User: How does a nanobody grip a surface where small nonpolar side chains sit among charges and exposed backbone? The target is the lysine/arginine/ornithine-binding periplasmic protein.

Target: MKIAKILIAAAALAIGTGAAQAEIKKVRIGTEGAYPPFNSVDTTGKLIGFDIDIANALCEKMKVECTFVAQDWDGIIPALLAKKYDAIVASMSITDERKEKVDFTIPYYLTPGNFMAPKDTKITEITPEALKGKVVGAQSSTTSATYLEDKYKGTEAKLYPTQDEANADLAAGRLDAVLVDKFVGYEWLEKTDAGKCCKFVGPDLKDVNPQGTGIAVRKEDTELREMLNKAIKEIQADGTYQKINAKYFPFPIN

Starting nanobody: QVQLQESGGGLVQPGGSLTLSCAASGYTFDDGVSGWFRQAPGKENEGVAAIIISTGRTTYADSVKGRFTISRDNAKDTVYLRMNSLKPEDTAIYYCASSEVVYTGVDDEWYWGQGTQVTVSS

Predicted starting complex, target first:
Amino acid sequence: MKIAKILIAAAALAIGTGAAQAEIKKVRIGTEGAYPPFNSVDTTGKLIGFDIDIANALCEKMKVECTFVAQDWDGIIPALLAKKYDAIVASMSITDERKEKVDFTIPYYLTPGNFMAPKDTKITEITPEALKGKVVGAQSSTTSATYLEDKYKGTEAKLYPTQDEANADLAAGRLDAVLVDKFVGYEWLEKTDAGKCCKFVGPDLKDVNPQGTGIAVRKEDTELREMLNKAIKEIQADGTYQKINAKYFPFPIN
Amino acid sequence: QVQLQESGGGLVQPGGSLTLSCAASGYTFDDGVSGWFRQAPGKENEGVAAIIISTGRTTYADSVKGRFTISRDNAKDTVYLRMNSLKPEDTAIYYCASSEVVYTGVDDEWYWGQGTQVTVSS
Repeated sequence: MKIAKILIAAAALAIGTGAAQAEIKKVRIGTEGAYPPFNSVDTTGKLIGFDIDIANALCEKMKVECTFVAQDWDGIIPALLAKKYDAIVASMSITDERKEKVDFTIPYYLTPGNFMAPKDTKITEITPEALKGKVVGAQSSTTSATYLEDKYKGTEAKLYPTQDEANADLAAGRLDAVLVDKFVGYEWLEKTDAGKCCKFVGPDLKDVNPQGTGIAVRKEDTELREMLNKAIKEIQADGTYQKINAKYFPFPIN
Repeated sequence: QVQLQESGGGLVQPGGSLTLSCAASGYTFDDGVSGWFRQAPGKENEGVAAIIISTGRTTYADSVKGRFTISRDNAKDTVYLRMNSLKPEDTAIYYCASSEVVYTGVDDEWYWGQGTQVTVSS
């Protein structure tokens, strides 16, 4: 091995506290890794983002060891149910439909939906009638996709496995618009060269994500959910959440 | 023990192509990342390309994006780096690397190959 690593520091987890009772000590976390700035990867393939920082802060408060698994979005809930991991921290909107299969924590942030379109678009209104006949993209299995299919039945909905693929087609001129969570759209439009093509159109759509974004756990894992809820409240109260939020956004998102 | 064996390096003219291979033997991990790093003379090691094993998603350094392609043969536990439009600044020792996890914030958990030299020169 020729590579001197600068990366240091043996993982000296302060474990071994010998709790006499069966406490949760390890939590495996599923996330997508394709949803910047919430969960994405760096050039070495390692996970980064707001969701990763939040998850680590929660794990620190709970005094548990956390590990992460990347999982494609379309399979992310099935893999939780199959016990591939114990919690989903992936910017997942809380919905009644999802609650039929999993439990959620309290929300850790709130986001509206919004449409993106090319800067030279003729779209000025985003009513269902105004978008009739348009080709509109969204990531499959998201609240944006459901909202588009339920409220914009006159559009040609084109669904993509990842948000990046929908964005790429918008930039290439293959879509008239994309419906996305506002803060993900903001990151793409403001922080990427590809996003310079494009802008938000129309007002925020609060009804896309009315219950906010939460952490999903299996329904039987009540203790883990309660530990996570307590940790969310703790980081919101002690300034940790604000510090993480400021790293990614110049405004509060909780 | 996990062992990684690179092959396919060599001397090539500017604008040429090479494909590097990295064969894994021993135990491999389904939830980790495989990738390529390089170290040019007098420079620090840098990540070049990576593939997340569980999803197949790829990432690239800006300096190689559009010219290099990482891929994985699911049946053979082999990772490839196809390098096109090679430039003199691509000259480096290329290391295959694998990690058991996609994130830890802990010390170096990478398994490394021994490296293969790529030289781009007239």

Reply: It combines packing with polar bonds. CDR2 lies against target Ala34, Val41 and Ala70 through Asp72, while CDR3 meets target Lys46, Leu47, Phe68 and Val69. Numbering is sequential along each chain, without an antibody scheme. All structures here are computed, so every effect on binding is a prediction rather than a measurement.

User: What does T55R do in CDR2?

Reply: Predicted affinity decreases sharply. Binder Thr55 rests against target Ala70, Gln71 and Asp72, whereas the arginine candidate has no reliable placement. A long, charged side chain may not fit there, even beside an aspartate.

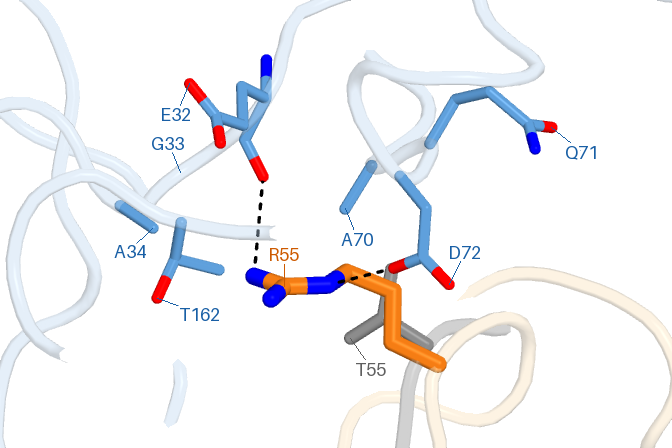
T55R near target Ala70, Gln71 and Asp72, with the old side chain gray, the new one orange and target residues blue. Each close-up shows one of several predicted models, with close polar atoms joined by dashes; the discussion ignores those that don't recur across predictions.

User: And Y103D in CDR3?

Reply: It ranks about level with the start, which remains the running best. Binder Tyr103 lies against target Phe68; aspartate instead makes a backbone hydrogen bond with target Leu47. The nanobody shifts, losing contacts with target Thr44 and Lys46, while its Thr104 gains target Ile52 and Phe68. These changes may cancel out.

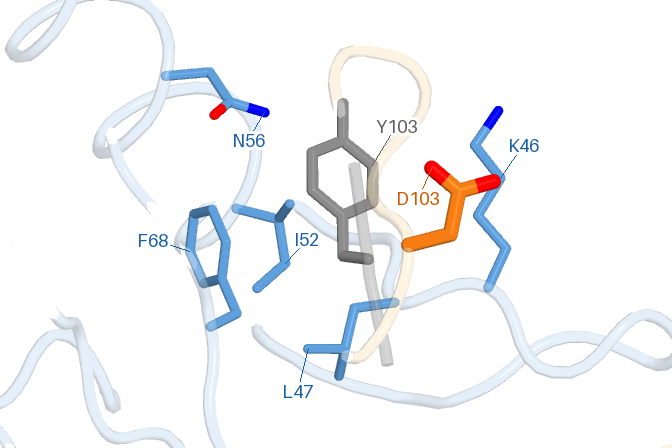
Y103D beside target Lys46, Leu47 and Phe68.

User: How about V33G+D108T, in CDR1 and CDR3?

Reply: Predicted affinity is essentially unchanged, and neither mutation is kept. Glycine gives up binder Val33's contact with target Gly45, and threonine loses binder Asp108's glancing touch on target Lys5. Contacts in the shifted pose may compensate, including a backbone hydrogen bond between binder Val102 and target Phe68.

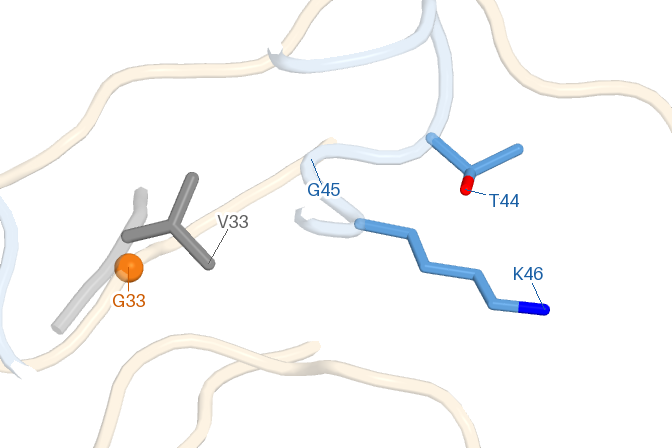
V33G beside target Thr44, Gly45 and Lys46.

User: What happens with A50K+R57I in CDR2?

Reply: This candidate scores far below the start. Binder Ala50 touches target Thr44, and binder Arg57 meets target Ala34 and forms a salt bridge with Asp164. No dependable pose emerges once both change. Crowding by lysine or loss of the charge pair could be responsible, but the effects cannot be separated.

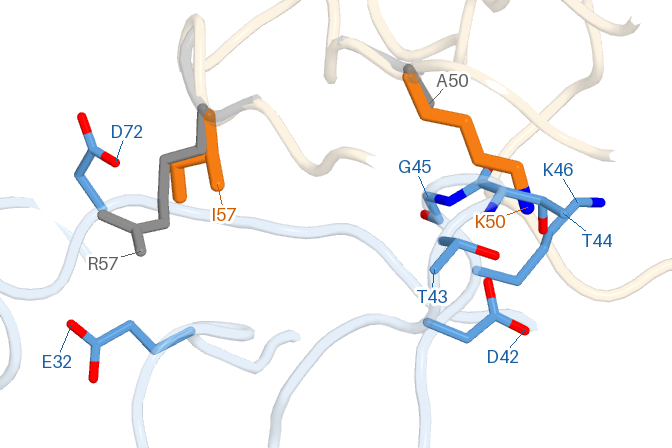
A50K+R57I laid onto the earlier pose, near target Glu32, Thr44 and Asp72.

User: What about T55S?

Reply: It is predicted to impair binding severely. Serine keeps threonine's hydroxyl but lacks its methyl, and the nanobody's position becomes uncertain. That suggests the methyl matters against target Ala70, Gln71 and Asp72.

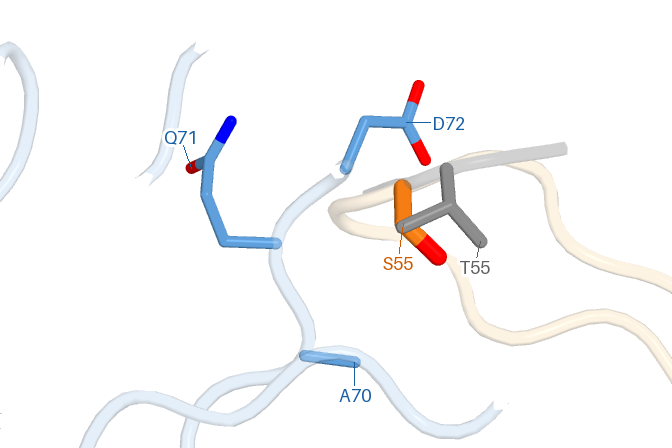
T55S beside target Ala70, Gln71 and Asp72.

User: And I52L in CDR2?

Reply: It ranks lower than the start. Binder Ile52 sits against target Val41, while the leucine candidate finds no convincing pose. The two side chains are equally large and similarly hydrophobic, so the position of the branch probably matters.

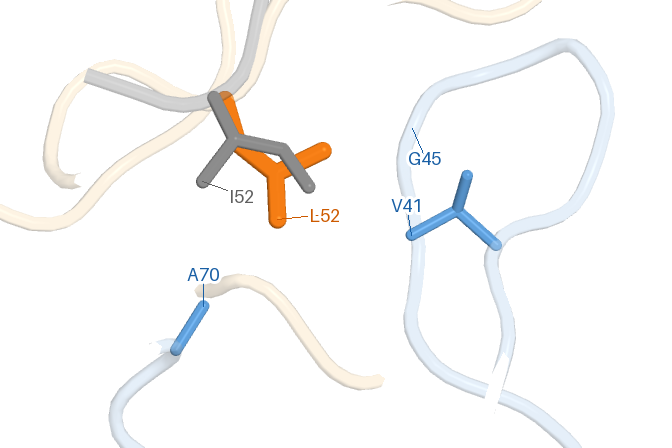
I52L near target Val41, Gly45 and Ala70.

User: How does D107V in CDR3 fare?

Reply: Predicted affinity decreases greatly. Binder Asp107 has no consistent target partner, yet with valine the complex cannot be placed reliably. The contacts do not explain this.

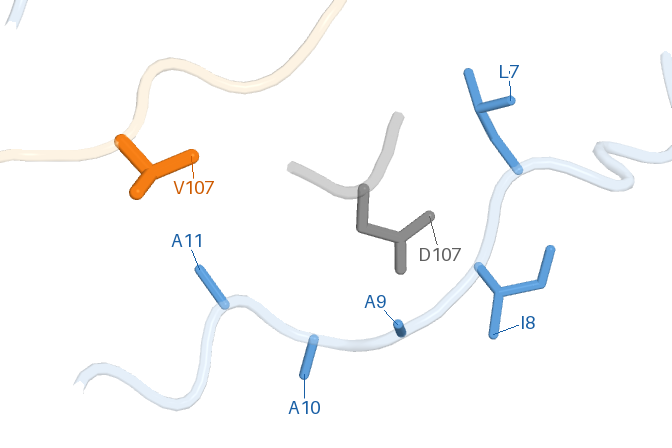
D107V laid onto the earlier pose, with target Leu7 through Ala11.

User: What does T55V do?

Reply: It ranks far higher than the start and becomes the running best. Valine retains the contacts with target Ala70, Gln71 and Asp72. As the pose adjusts, binder Ile52 reaches target Ala70, while binder Asp31 loses target Val69 and its salt bridge with Lys84.

Valine has threonine's shape, with a methyl replacing the hydroxyl. Together with the serine and arginine results, this suggests a preference for a compact, branched, nonpolar side chain, which can pack without the cost of stripping water from a hydroxyl.

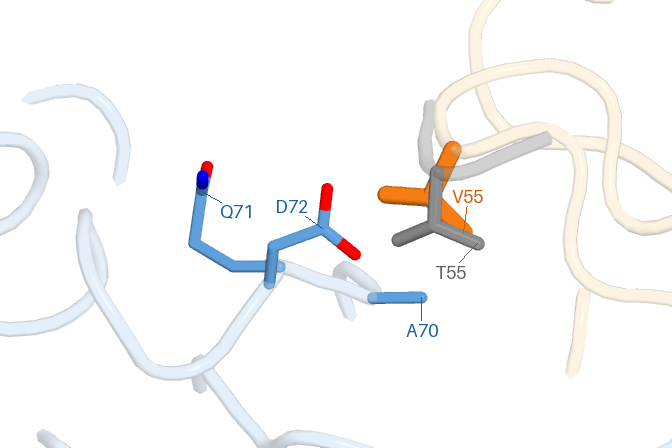
T55V beside target Ala70, Gln71 and Asp72.

User: With Val55 in place, what about V33Y+I52H?

Reply: The pair is predicted to impair binding heavily. In the running best, binder Val33 touches target Gly45, and binder Ile52 spans target Val41 and Ala70. The candidate has no trustworthy pose. Tyrosine may be too bulky, or histidine too polar for those nonpolar partners.

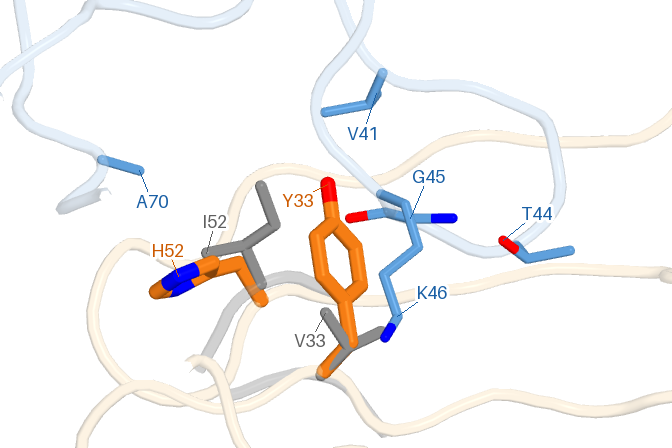
V33Y+I52H laid onto the earlier pose, near target Val41, Gly45 and Ala70.

User: And V55T+T104V, in CDR2 and CDR3?

Reply: It scores far below the running best, with no well-defined pose. Returning a hydroxyl to the patch at target Ala70 through Asp72 plausibly undoes the earlier gain. Binder Thr104 only grazes target Lys46, but its replacement could also contribute.

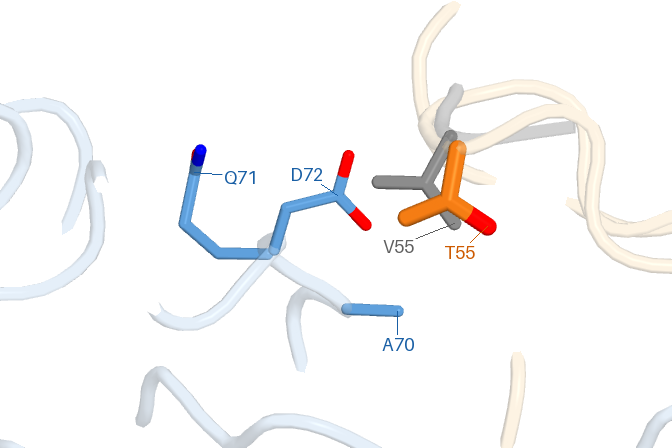
V55T beside target Ala70, Gln71 and Asp72.

User: What happens with D108Q?

Reply: Predicted affinity decreases. In the running best, binder Asp108 forms a salt bridge with target Lys46, whereas neutral glutamine holds no lasting contact. Binder Val102 also loses target Phe68, and binder Trp110 loses target Lys46.

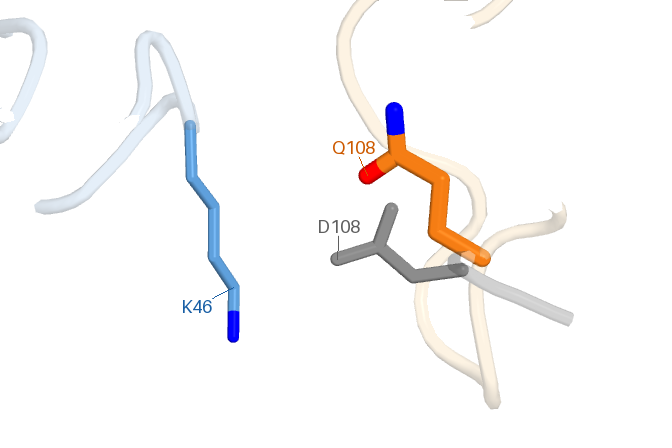
D108Q beside target Lys46.

User: And D108N?

Reply: It ranks far lower than the running best, so Asp108 stays. Asparagine matches aspartate's size but also loses the salt bridge. The nanobody moves, restoring its Asp31 contacts but breaking Val102's backbone bond to target Leu47 and Trp110's contact with target Lys46. Both amides point to a role for the negative charge in this pose.

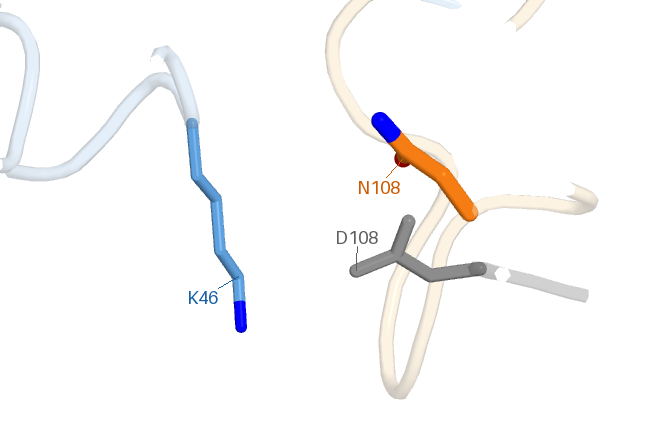
D108N beside target Lys46.

User: How about R57A+G105K, in CDR2 and CDR3?

Reply: This candidate is predicted to improve binding and becomes the running best. Alanine keeps the contact with target Ala34, giving up the bonds that Arg57 now makes to target Glu32's backbone and Asp72's carboxylate. Binder Lys105 just brushes target Lys46, where glycine has no regular partner.

CDR2 resettles: its Ala50 moves from target Thr44 to Thr43, its Ile52 from target Ala70 to Gly33, and its Val55 from target Asp72 to Glu32. A smaller residue at 57 may let the loop sit more comfortably, but neither mutation can be credited alone.

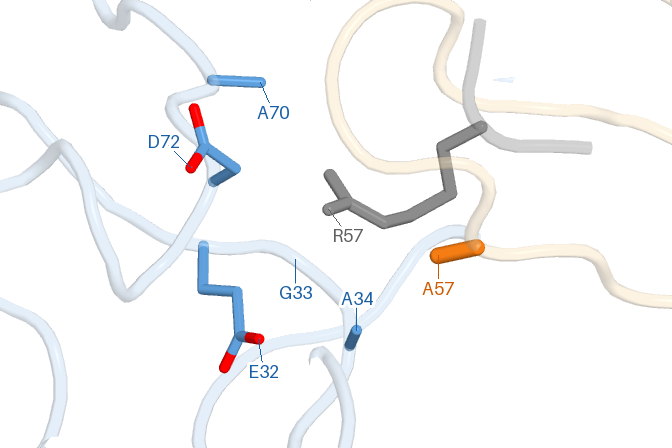
R57A near target Glu32, Ala34 and Asp72.

User: What does W110R do in CDR3?

Reply: Predicted affinity increases greatly, and the mutation is kept. Binder Trp110 lies against target Thr44 and Gly45; arginine instead hydrogen-bonds to the Thr44 backbone. Binder Tyr103 also gains hydrogen bonds to the backbone of both residues and packs against Gly45. Exposed carbonyls on this turn probably suit a flexible hydrogen-bond donor better than a bulky ring, whose removal may also make room for the tyrosine.

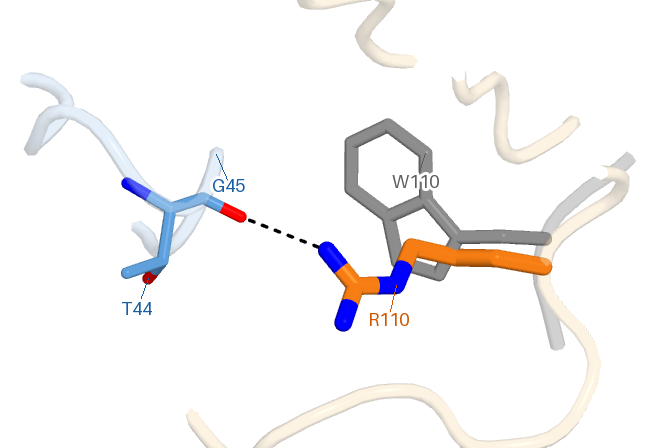
W110R beside target Thr44 and Gly45.

User: Which design ranks highest overall, and what does this target want?

Reply: The best carries T55V+R57A+G105K+W110R and scores far above the start, with a confidently modelled interface.

Final nanobody: QVQLQESGGGLVQPGGSLTLSCAASGYTFDDGVSGWFRQAPGKENEGVAAIIISVGATTYADSVKGRFTISRDNAKDTVYLRMNSLKPEDTAIYYCASSEVVYTKVDDERYWGQGTQVTVSS

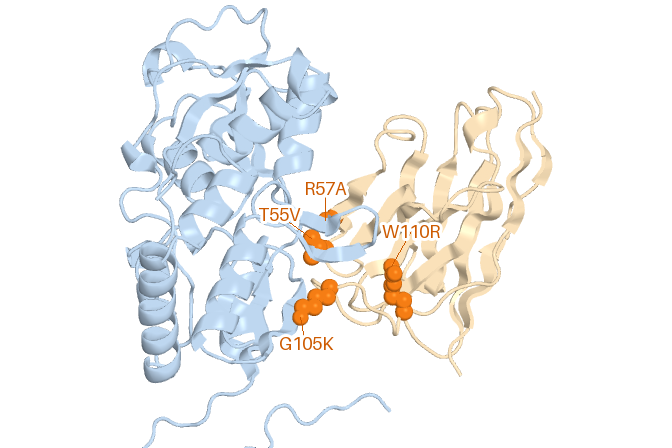
The final complex, with the target pale blue, the binder pale orange and side chains that differ from the start as orange spheres.

The predictions favor compact nonpolar side chains in CDR2: Val55 against target Glu32, Ala70 and Gln71, and Ile52 against target Gly33 and Val41. Binder Ala57 meets target Ala34, though its benefit is seen only together with Lys105.

In CDR3, they favor hydrogen-bond donors, Arg110 and Tyr103, facing the backbone at target Thr44 and Gly45. Binder Val102 and Thr104 cover the hydrophobic patch around target Phe68, while binder Val33, Phe37, Ala50 and Thr59 line the target's stretch from Val41 to Gly45.

They also favor keeping binder Asp107 and Asp108, although neither is among the final contacts. The changes they disfavor are arginine or a hydroxyl at 55, leucine at 52, valine at 107 and amides at 108. Larger residues at 33 and 50 are suspect too, but that evidence comes only from paired mutations.